Mutations in a nanobody modelled against a Methylobacterium variabile carrier domain-containing protein

The starting design is a nanobody that rests its CDR2 and CDR3 loops on a carrier domain-containing protein from Methylobacterium variabile. Nothing here has been assayed: the structures and all effects on binding are model predictions.

Target sequence: MTEDAVLAELGPLFEEIFGEPIALSPGLTAEDVEGWDSTRMIEIIVAVEAHFRITLTTREVDGLRSVGDLAAVIVRRSAGRLTGG

Starting nanobody: QVQLVESGGGLVQAGDSLRLSCAASGRTDSIGAVAWFRQAPGKEREFVAAINWIYGNTYYADSVRGRFTISKDNAKNTVNLRMNSLKSEDTAIYYCAALLLGSGTSLRPASSYDYWGQGTQVTVSS

Backbone model:
């Protein structure tokens, strides 16, 4: 699964969480999105873990700086799920 | 700078189909999303549909969901709106709009969009 494919799937998840369709791009940060506080971050992580059937570590979550970073982590964890079983 | 040119409007009968096109030119590498808005006489401009320019996610107003399809032709830098099962309520001037990359705003409000076309008239008669 590519980062672009992951970002495409993030669109609907973000729309559900924020109540509006958000213009996602790889460089987008929480500072760029109105209302993206710690509560929304938690909702995003929960939705991502459920949707992609992965688990993110506290370190991975704390290290996220952009939507592109989130996509990269999802790709790594999804690949590990398929290969490491 | 981005320029947008709409085409494909016209007069049709209720139940007909019509396809609108929005050709983008200039700095198209700076586009984050493209949307169609419409404005009927005496009404405010309303959101119809949007497409993320990079990832292709599509979004629709409830009033057109299931009848209208937005798509992007990457080779031509063109966004299309296929309108099926047209109703008299769809009569309006249709505008194409572009939102620049890096803005984390909602795709629905007209105020989110940085560049606008001149509009194309769609008239649906009974």
């Amino acid at each position: 699964m590519t980062e672009d494919a992951v970002l495409a799937e993030l669109g609907p998840l973000f729309e559900e969480i924020f109540g509006e369709p958000i213009a996602l791009s790889p460089g987008l940060t929480a500072e760029d999105v109105e209302g993206w506080d710690s509560t929304r971050m938690i909702e995003i992580i929960v939705a991502v873990e459920a949707h992609f059937r992965i688990t993110l570590t506290t370190r991975e979550v704390d290290g996220l700086r952009s939507v592109g970073d989130l996509a990269a982590v999802i790709v790594r964890r999804s690949a590990g799920r398929l290969t490491g079983g | 700078q981005v320029q947008l040119v709409e085409s494909g409007g016209g007069l049709v009968q209720a139940g007909d189909s019509l396809r609108l096109s929005c050709a983008a030119s200039g700095r198209t590498d700076s586009i984050g999303a493209v949307a169609w808005f419409r404005q009927a006489p005496g009404k405010e401009r309303e959101f119809v549909a949007a497409i993320n320019w990079i990832y292709g996610n599509t979004y629709y107003a409830d009033s057109v969901r299931g009848r209208f399809t937005i798509s992007k032709d990457n080779a031509k830098n063109t966004v299309n709106l296929r309108m099926n099962s047209l109703k008299s309520e769809d009569t309006a001037i249709y505008y194409c709009a572009a939102l620049l990359l890096g803005s984390g705003t909602s795709l629905r409000p007209a105020s989110s969009y940085d560049y606008w076309g001149q509009g194309t008239q769609v008239t649906v008669s009974s």

Residues are numbered sequentially along each chain, not by an antibody scheme. CDR3 runs along a target loop, with Thr105 and Leu107 pairing backbone to backbone with target Ala23 and Pro21, while Ser106 and Arg108 engage nearby glutamates. CDR2 reaches across this loop to the helix bearing target Asp4, Leu7 and Ala8. Every mutation is in the nanobody, and each mutant is built on and compared with the working design, the best so far.

Mutant 1. Asn52→Asp changes a CDR2 residue that hydrogen bonds to the backbone of target Leu24. Predicted affinity decreases sharply, and the model finds no reliable pose. Aspartate keeps the shape of asparagine but gains a charge and cannot donate a side-chain hydrogen bond, so it would be a poor partner for a backbone carbonyl.

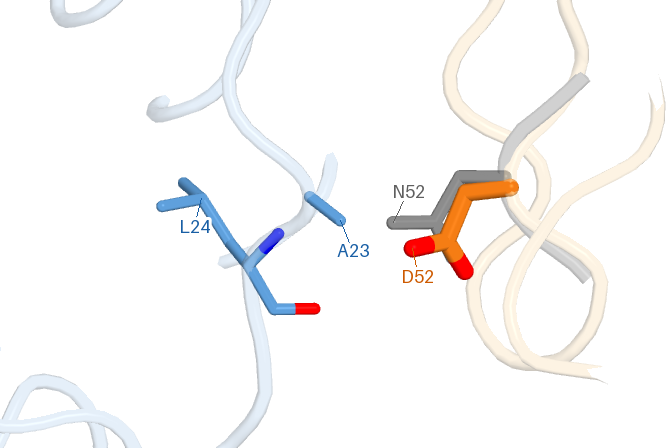
Asn52→Asp beside target Ala23 and Leu24, with the old side chain gray, the new one orange and target residues blue. Dashes in these pictures mark polar contacts in a single prediction; some don't hold up in repeat predictions, and the text doesn't count them.

Mutant 2. Thr105→Gly and Arg108→Phe both lie in CDR3. Thr105 pairs with the backbone of target Ala23, while Arg108 forms salt bridges with target Glu15 and Glu20 and lies against Pro21. The result is a large decrease in predicted affinity, with no dependable placement. Phenylalanine cannot form salt bridges and glycine may loosen the loop, but their effects cannot be separated here.

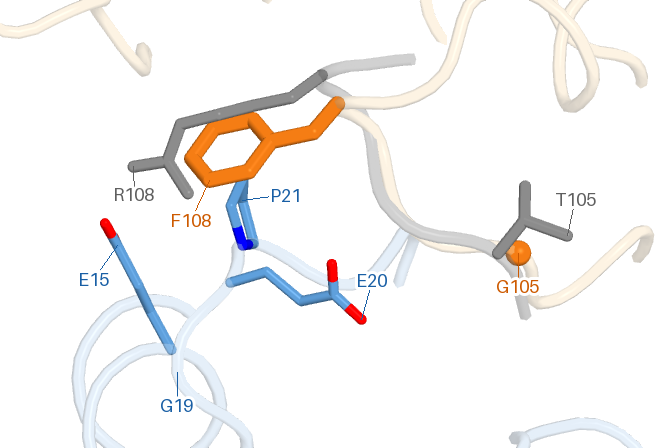
Thr105→Gly and Arg108→Phe, with target Glu15, Gly19, Glu20 and Pro21.

Mutant 3. Ser103→Phe replaces a CDR3 residue that only grazes target Leu28, and Thr105→Arg replaces the backbone partner of target Ala23. Predicted affinity decreases, and the binding mode becomes uncertain. Both side chains grow considerably, and either might disturb how CDR3 lies along the target.

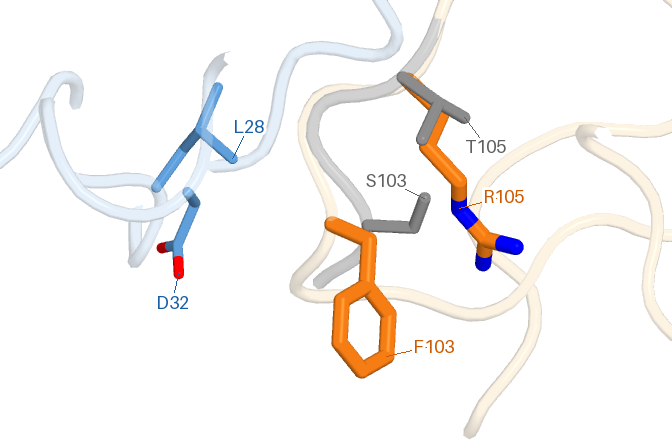
Ser103→Phe and Thr105→Arg, with target Leu28 and Asp32.

Mutant 4. Ser106→Trp alters the CDR3 residue that sits against target Glu20 and hydrogen bonds to it. A steep decrease in predicted affinity follows, and no trustworthy pose emerges. The indole probably cannot fit where the small hydroxyl meets the glutamate, between the residues that pair with the target backbone.

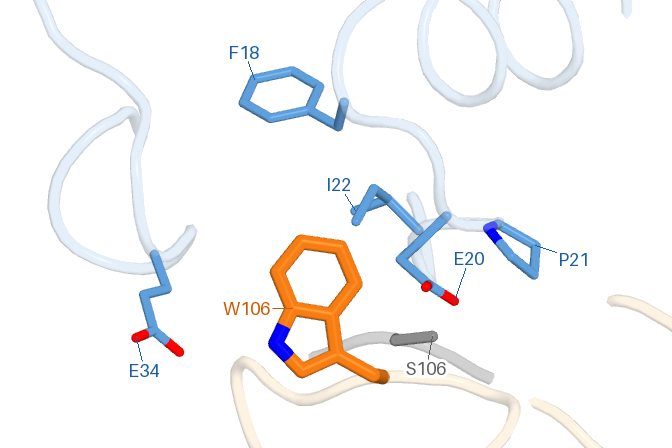
Ser106→Trp overlaid on the earlier pose, near target Phe18, Glu20, Pro21, Ile22 and Glu34.

Mutant 5. Asn57→Ser in CDR2 is combined with Ser103→Arg in CDR3. Asn57 touches target Ala8 and hydrogen bonds to its backbone, whereas Ser103 brushes target Leu28. Predicted affinity increases, and both mutations enter the working design. Ser57 keeps the hydrogen bond with a shorter side chain, and Arg103 lightly touches target Ala23, Leu28 and Asp32. A positive charge may suit this acidic target, but neither mutation can be credited alone.

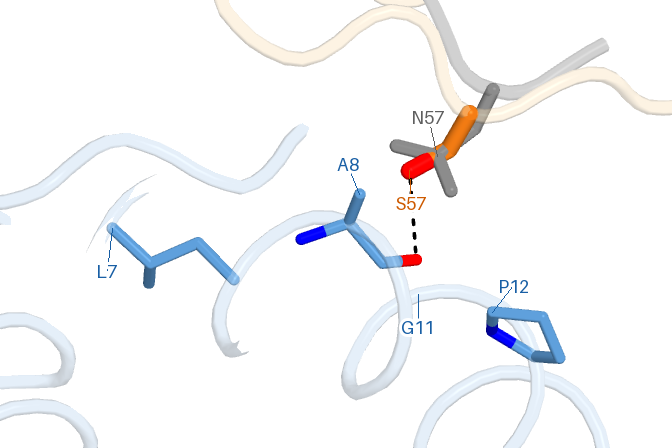
Asn57→Ser beside target Leu7, Ala8, Gly11 and Pro12.

Mutant 6. Arg108→Leu puts an aliphatic side chain in place of the one that bridges target Glu15 and Glu20 and rests on Pro21. Predicted affinity decreases greatly, leaving no well-defined complex. Leucine offers nothing to the carboxylates, which suggests that a hydrophobic group cannot stand in for the charge pairing.

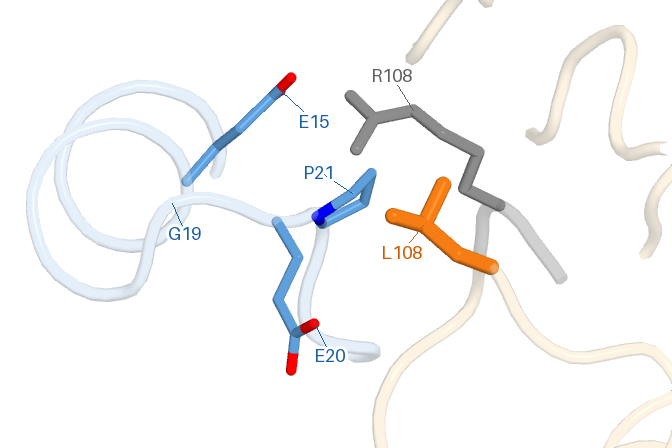
Arg108→Leu with target Glu15, Gly19, Glu20 and Pro21.

Mutant 7. Arg108→Tyr places a polar aromatic residue at the same site, where arginine meets target Glu15, Glu20 and Pro21. This mutant shows a decrease in predicted affinity. The tyrosine lies against target Glu20 and Pro21, but the salt bridges are gone. That remaining packing may be why it costs less than leucine does.

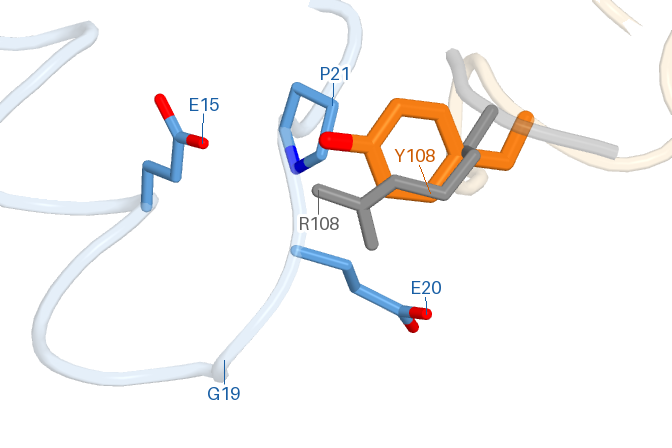
Arg108→Tyr with target Glu15, Gly19, Glu20 and Pro21.

Mutant 8. Tyr55→Phe removes the hydroxyl from a CDR2 ring that contacts target Asp4, Leu7, Ala8 and Pro26. Predicted affinity increases, so Phe55 joins the working design. In this model the ring keeps target Leu7, Ala8 and Pro26, leaves Asp4 and reaches Leu24 and Ser25. The patch is largely nonpolar, and a plain ring probably settles into it without the cost of burying a hydroxyl.

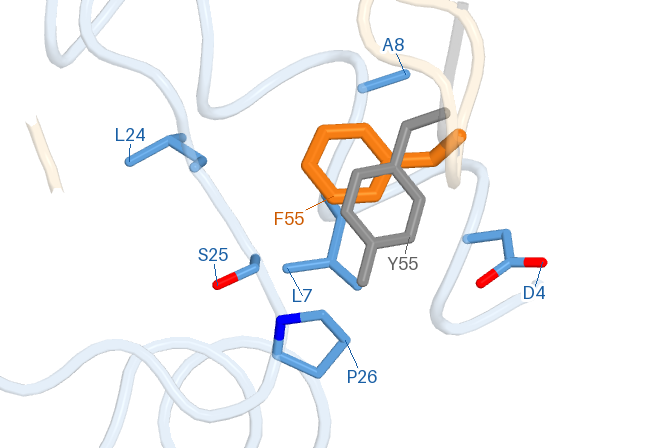
Tyr55→Phe among target Asp4, Leu7, Ala8, Leu24, Ser25 and Pro26.

Mutant 9. Ala33→Tyr enlarges a CDR1 residue that has no consistent contact with the target. An increase in predicted affinity results, and Tyr33 is carried forward. The tyrosine lies against target Ala23 and Leu24 and hydrogen bonds to the Leu24 backbone. These additions apparently outweigh the packing lost between binder Ile54 and target Ser25, and between binder Leu107 and target Ile22.

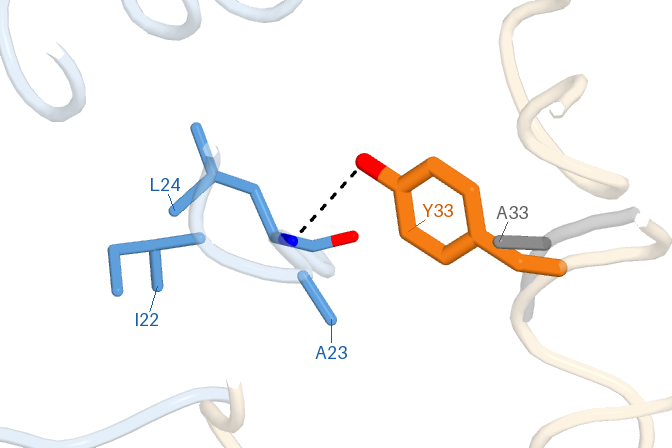
Ala33→Tyr beside target Ile22, Ala23 and Leu24.

Mutant 10. Asn52→Arg lengthens and charges the CDR2 residue that hydrogen bonds to the backbone of target Leu24. Predicted affinity decreases steeply, and the nanobody cannot be placed with confidence. Arginine can donate hydrogen bonds but is probably too long for this spot. Taken with the aspartate mutant, this points to a need for a compact, neutral donor.

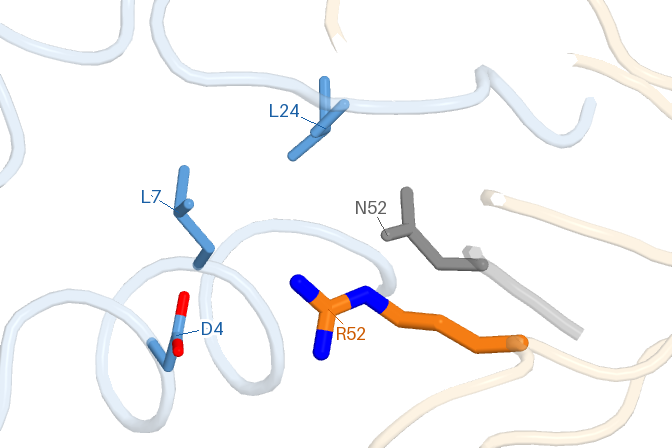
Asn52→Arg with target Asp4, Leu7 and Leu24.

Mutant 11. Leu101→Phe changes a CDR3 residue that, in the working design, only skims target Ser25. The decrease in predicted affinity is large, and no reliable pose remains. So light a contact does not explain the loss, though leucine may help to shape CDR3.

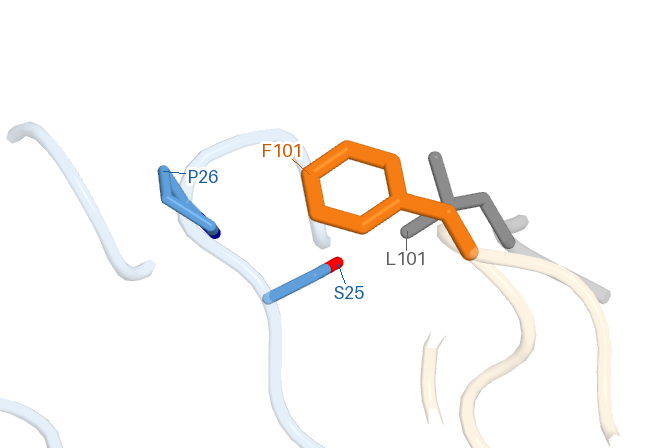
Leu101→Phe near target Ser25 and Pro26.

Mutant 12. Tyr33→Phe is paired with Gly104→Ser. Tyr33 covers target Ala23 and Leu24 and bonds to the Leu24 backbone, while Gly104 in CDR3 makes a main-chain hydrogen bond with target Asp32. Predicted affinity decreases sharply, and the pose is unresolved. Phenylalanine lacks the hydrogen-bonding hydroxyl, and serine may not suit a backbone shape open to glycine. Either or both could be responsible.

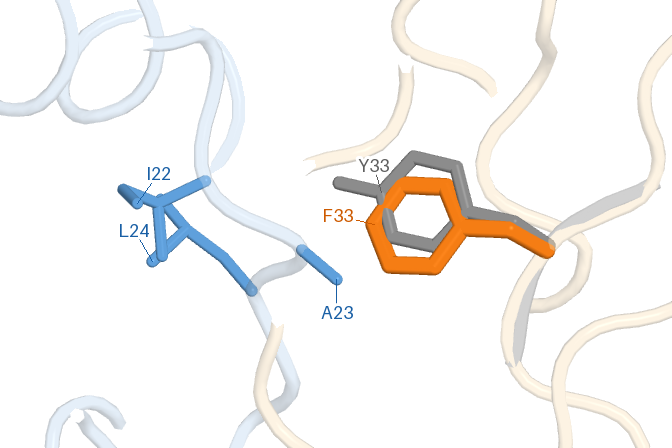
Tyr33→Phe overlaid on the earlier pose, beside target Ile22, Ala23 and Leu24.

Mutant 13. Arg103→Gln neutralizes a CDR3 residue in glancing contact with target Ala23, Leu28 and Asp32. On its own it brings a large decrease in predicted affinity, without a credible pose. Arginine therefore matters more than its contacts suggest, perhaps through longer-range attraction to the acidic surface around target Asp32.

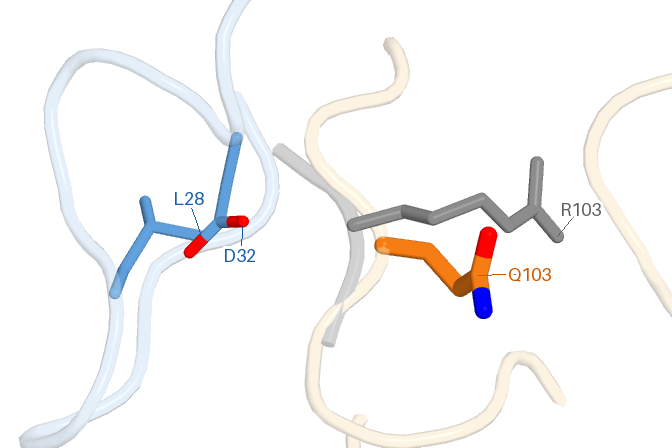
Arg103→Gln overlaid on the earlier pose, near target Leu28 and Asp32.

Mutant 14. Tyr33→Val shortens the CDR1 side chain that spans target Ala23 and Leu24 and bonds to the latter's backbone. Predicted affinity decreases by a wide margin. Valine touches only target Ala23, and added packing by binder Ile54 on target Ser25 and by binder Phe55 on target Ser25 and Pro26 does not compensate. Like the original alanine, valine seems to lack the reach and the polar tip needed to engage target Leu24.

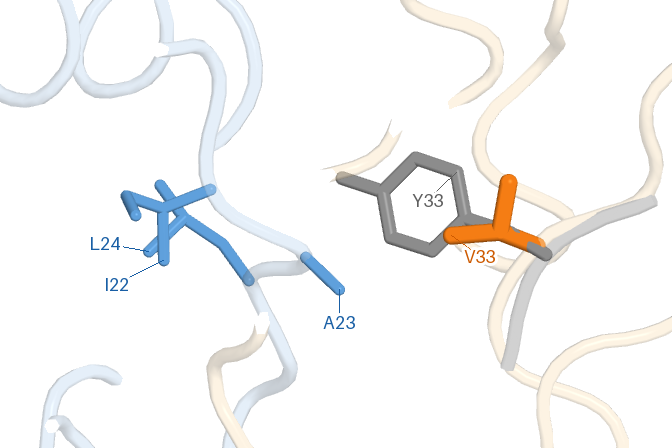
Tyr33→Val beside target Ile22, Ala23 and Leu24.

Mutant 15. Leu101→His and Gly104→Tyr alter CDR3 residues that respectively graze target Ser25 and pair with the backbone of target Asp32. Here predicted affinity decreases greatly, and the model settles on no convincing arrangement. A tyrosine may find no room so close to the target backbone. However, phenylalanine at position 101 is costly by itself, so the histidine may also contribute.

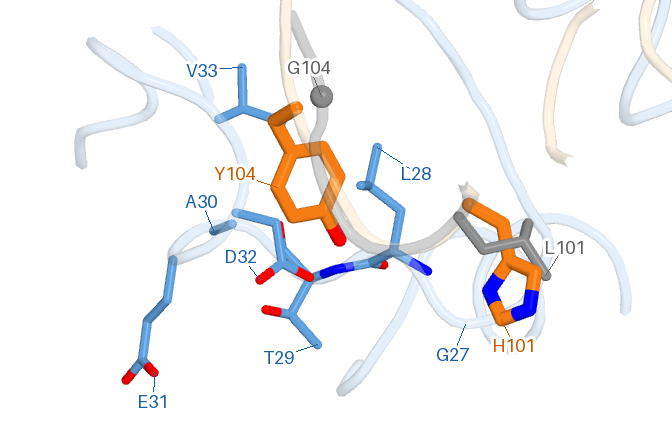
Leu101→His and Gly104→Tyr overlaid on the earlier pose, with the target stretch from Gly27 to Val33.

Mutant 16. Ile54→Thr and Tyr59→Leu change CDR2 residues that rest on target Pro26 and Pro21, respectively. Together they produce a large decrease in predicted affinity. The pose shifts, neither new residue holds a lasting contact, and binder Tyr33 loses its packing against target Leu24. Proline rings make good partners for aliphatic and aromatic groups, so losing either contact might let the nanobody slide.

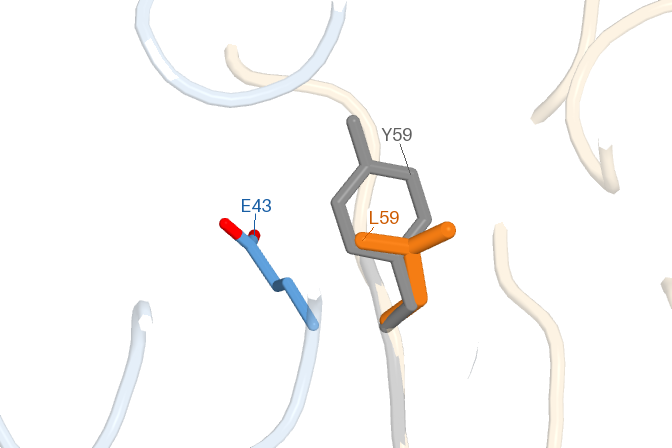
Tyr59→Leu with target Glu43, the old binder overlaid on the new pose.

Mutant 17. Gly32→Ala adds a methyl group at a CDR1 position with no regular target contact. Predicted affinity is essentially unchanged, and the working design keeps its glycine. The alanine also stays clear of the target, which probably explains the tolerance. Binder Leu99 gains a contact with target Ala23, to no evident benefit.

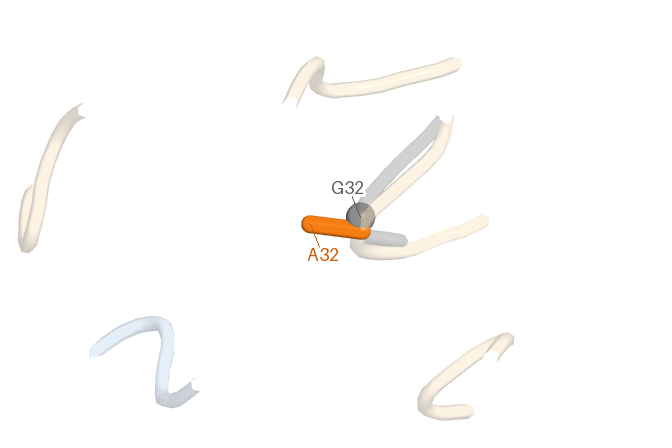
Gly32→Ala, with no target residue near enough to be drawn.

Mutant 18. Thr105→Phe changes only the CDR3 residue whose main chain pairs with target Ala23. Predicted affinity decreases strongly, and the pose is no longer dependable. Although the bond is made by the backbone, threonine's β-branched side chain may favor the extended shape that pairing requires. This would also fit the losses with glycine and arginine here, though both came with other mutations.

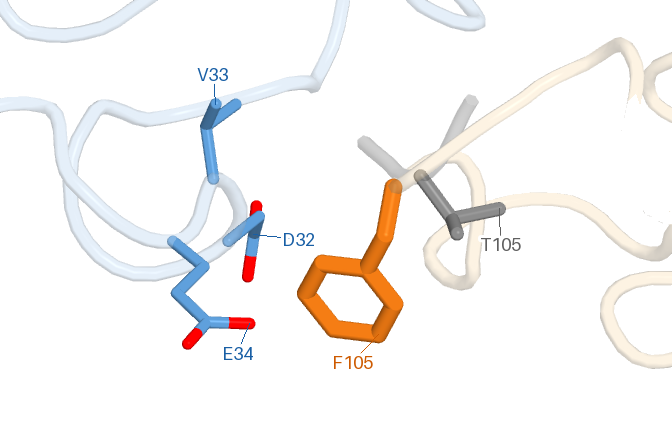
Thr105→Phe overlaid on the earlier pose, near target Asp32, Val33 and Glu34.

Mutant 19. Gly104→Ala accompanies Leu107→Ile. Gly104 bonds to the backbone of target Asp32, while Leu107 bonds to the backbone of target Pro21 and lies against Pro21 and Ala23. The pair causes a large decrease in predicted affinity and yields no secure pose. An added methyl or a relocated branch could each upset close backbone pairing. Every mutant that replaces Gly104 fares poorly, but none changes it alone.

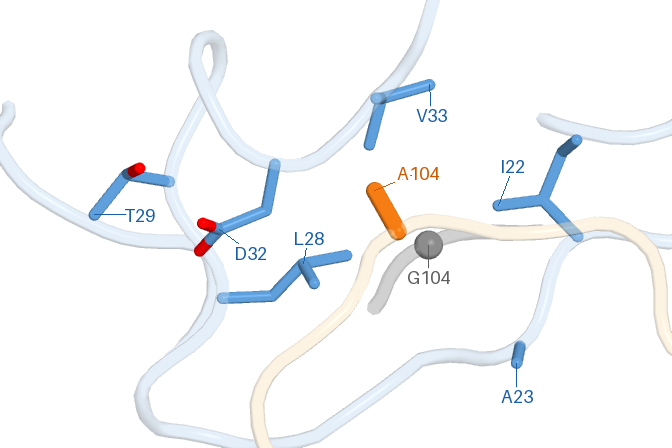
Gly104→Ala overlaid on the earlier pose, with target Ile22, Ala23, Leu28, Thr29, Asp32 and Val33.

The best design overall is mutant 9, which carries Ala33→Tyr, Tyr55→Phe, Asn57→Ser and Ser103→Arg. Its predicted affinity is far higher than that of the starting design, and its interface is modelled with confidence. In this complex, binder Phe55 contacts target Asp4, Leu7, Ala8 and Leu24, and binder Ser57 rests against target Ala8.

Final nanobody: QVQLVESGGGLVQAGDSLRLSCAASGRTDSIGYVAWFRQAPGKEREFVAAINWIFGSTYYADSVRGRFTISKDNAKNTVNLRMNSLKSEDTAIYYCAALLLGRGTSLRPASSYDYWGQGTQVTVSS

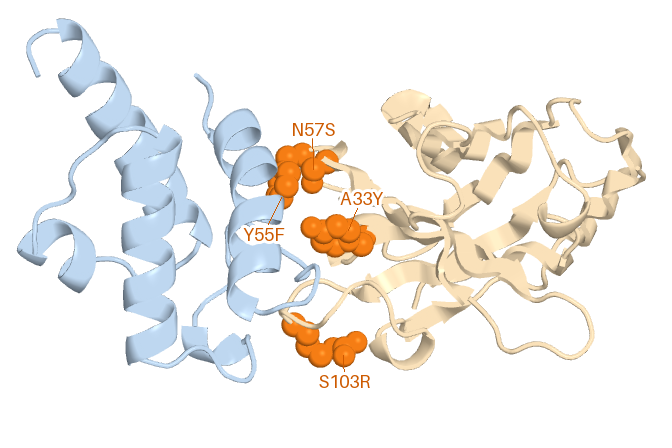
The whole final complex, with the target pale blue, the nanobody pale orange and the side chains that differ from the start as orange spheres.

The predictions favor a binder that follows the exposed backbone of the target loop from Glu20 to Leu24. In CDR3, Gly104, Thr105 and Leu107 supply main-chain hydrogen bonds to target Asp32, Ala23 and Pro21, and the small hydroxyl of Ser106 meets target Glu20. Arginine is preferred at binder position 108, facing target Glu15 and Glu20, and at position 103, near target Asp32. The backbone of target Leu24 is best served by the compact amide of binder Asn52 and the long, hydroxyl-tipped ring of binder Tyr33. The patch around target Leu7 and Ala8 favors phenylalanine at binder position 55, with serine accepted at 57. Binder Ile54 and Tyr59, tested only together, provide nonpolar cover for target Pro26 and Pro21.

The predictions argue against charged residues at binder position 52, a short side chain at 33, neutral replacements for either arginine, and bulky rings at 101, 105 or 106. Replacing Gly104 also looks risky, although that evidence comes only from double mutants.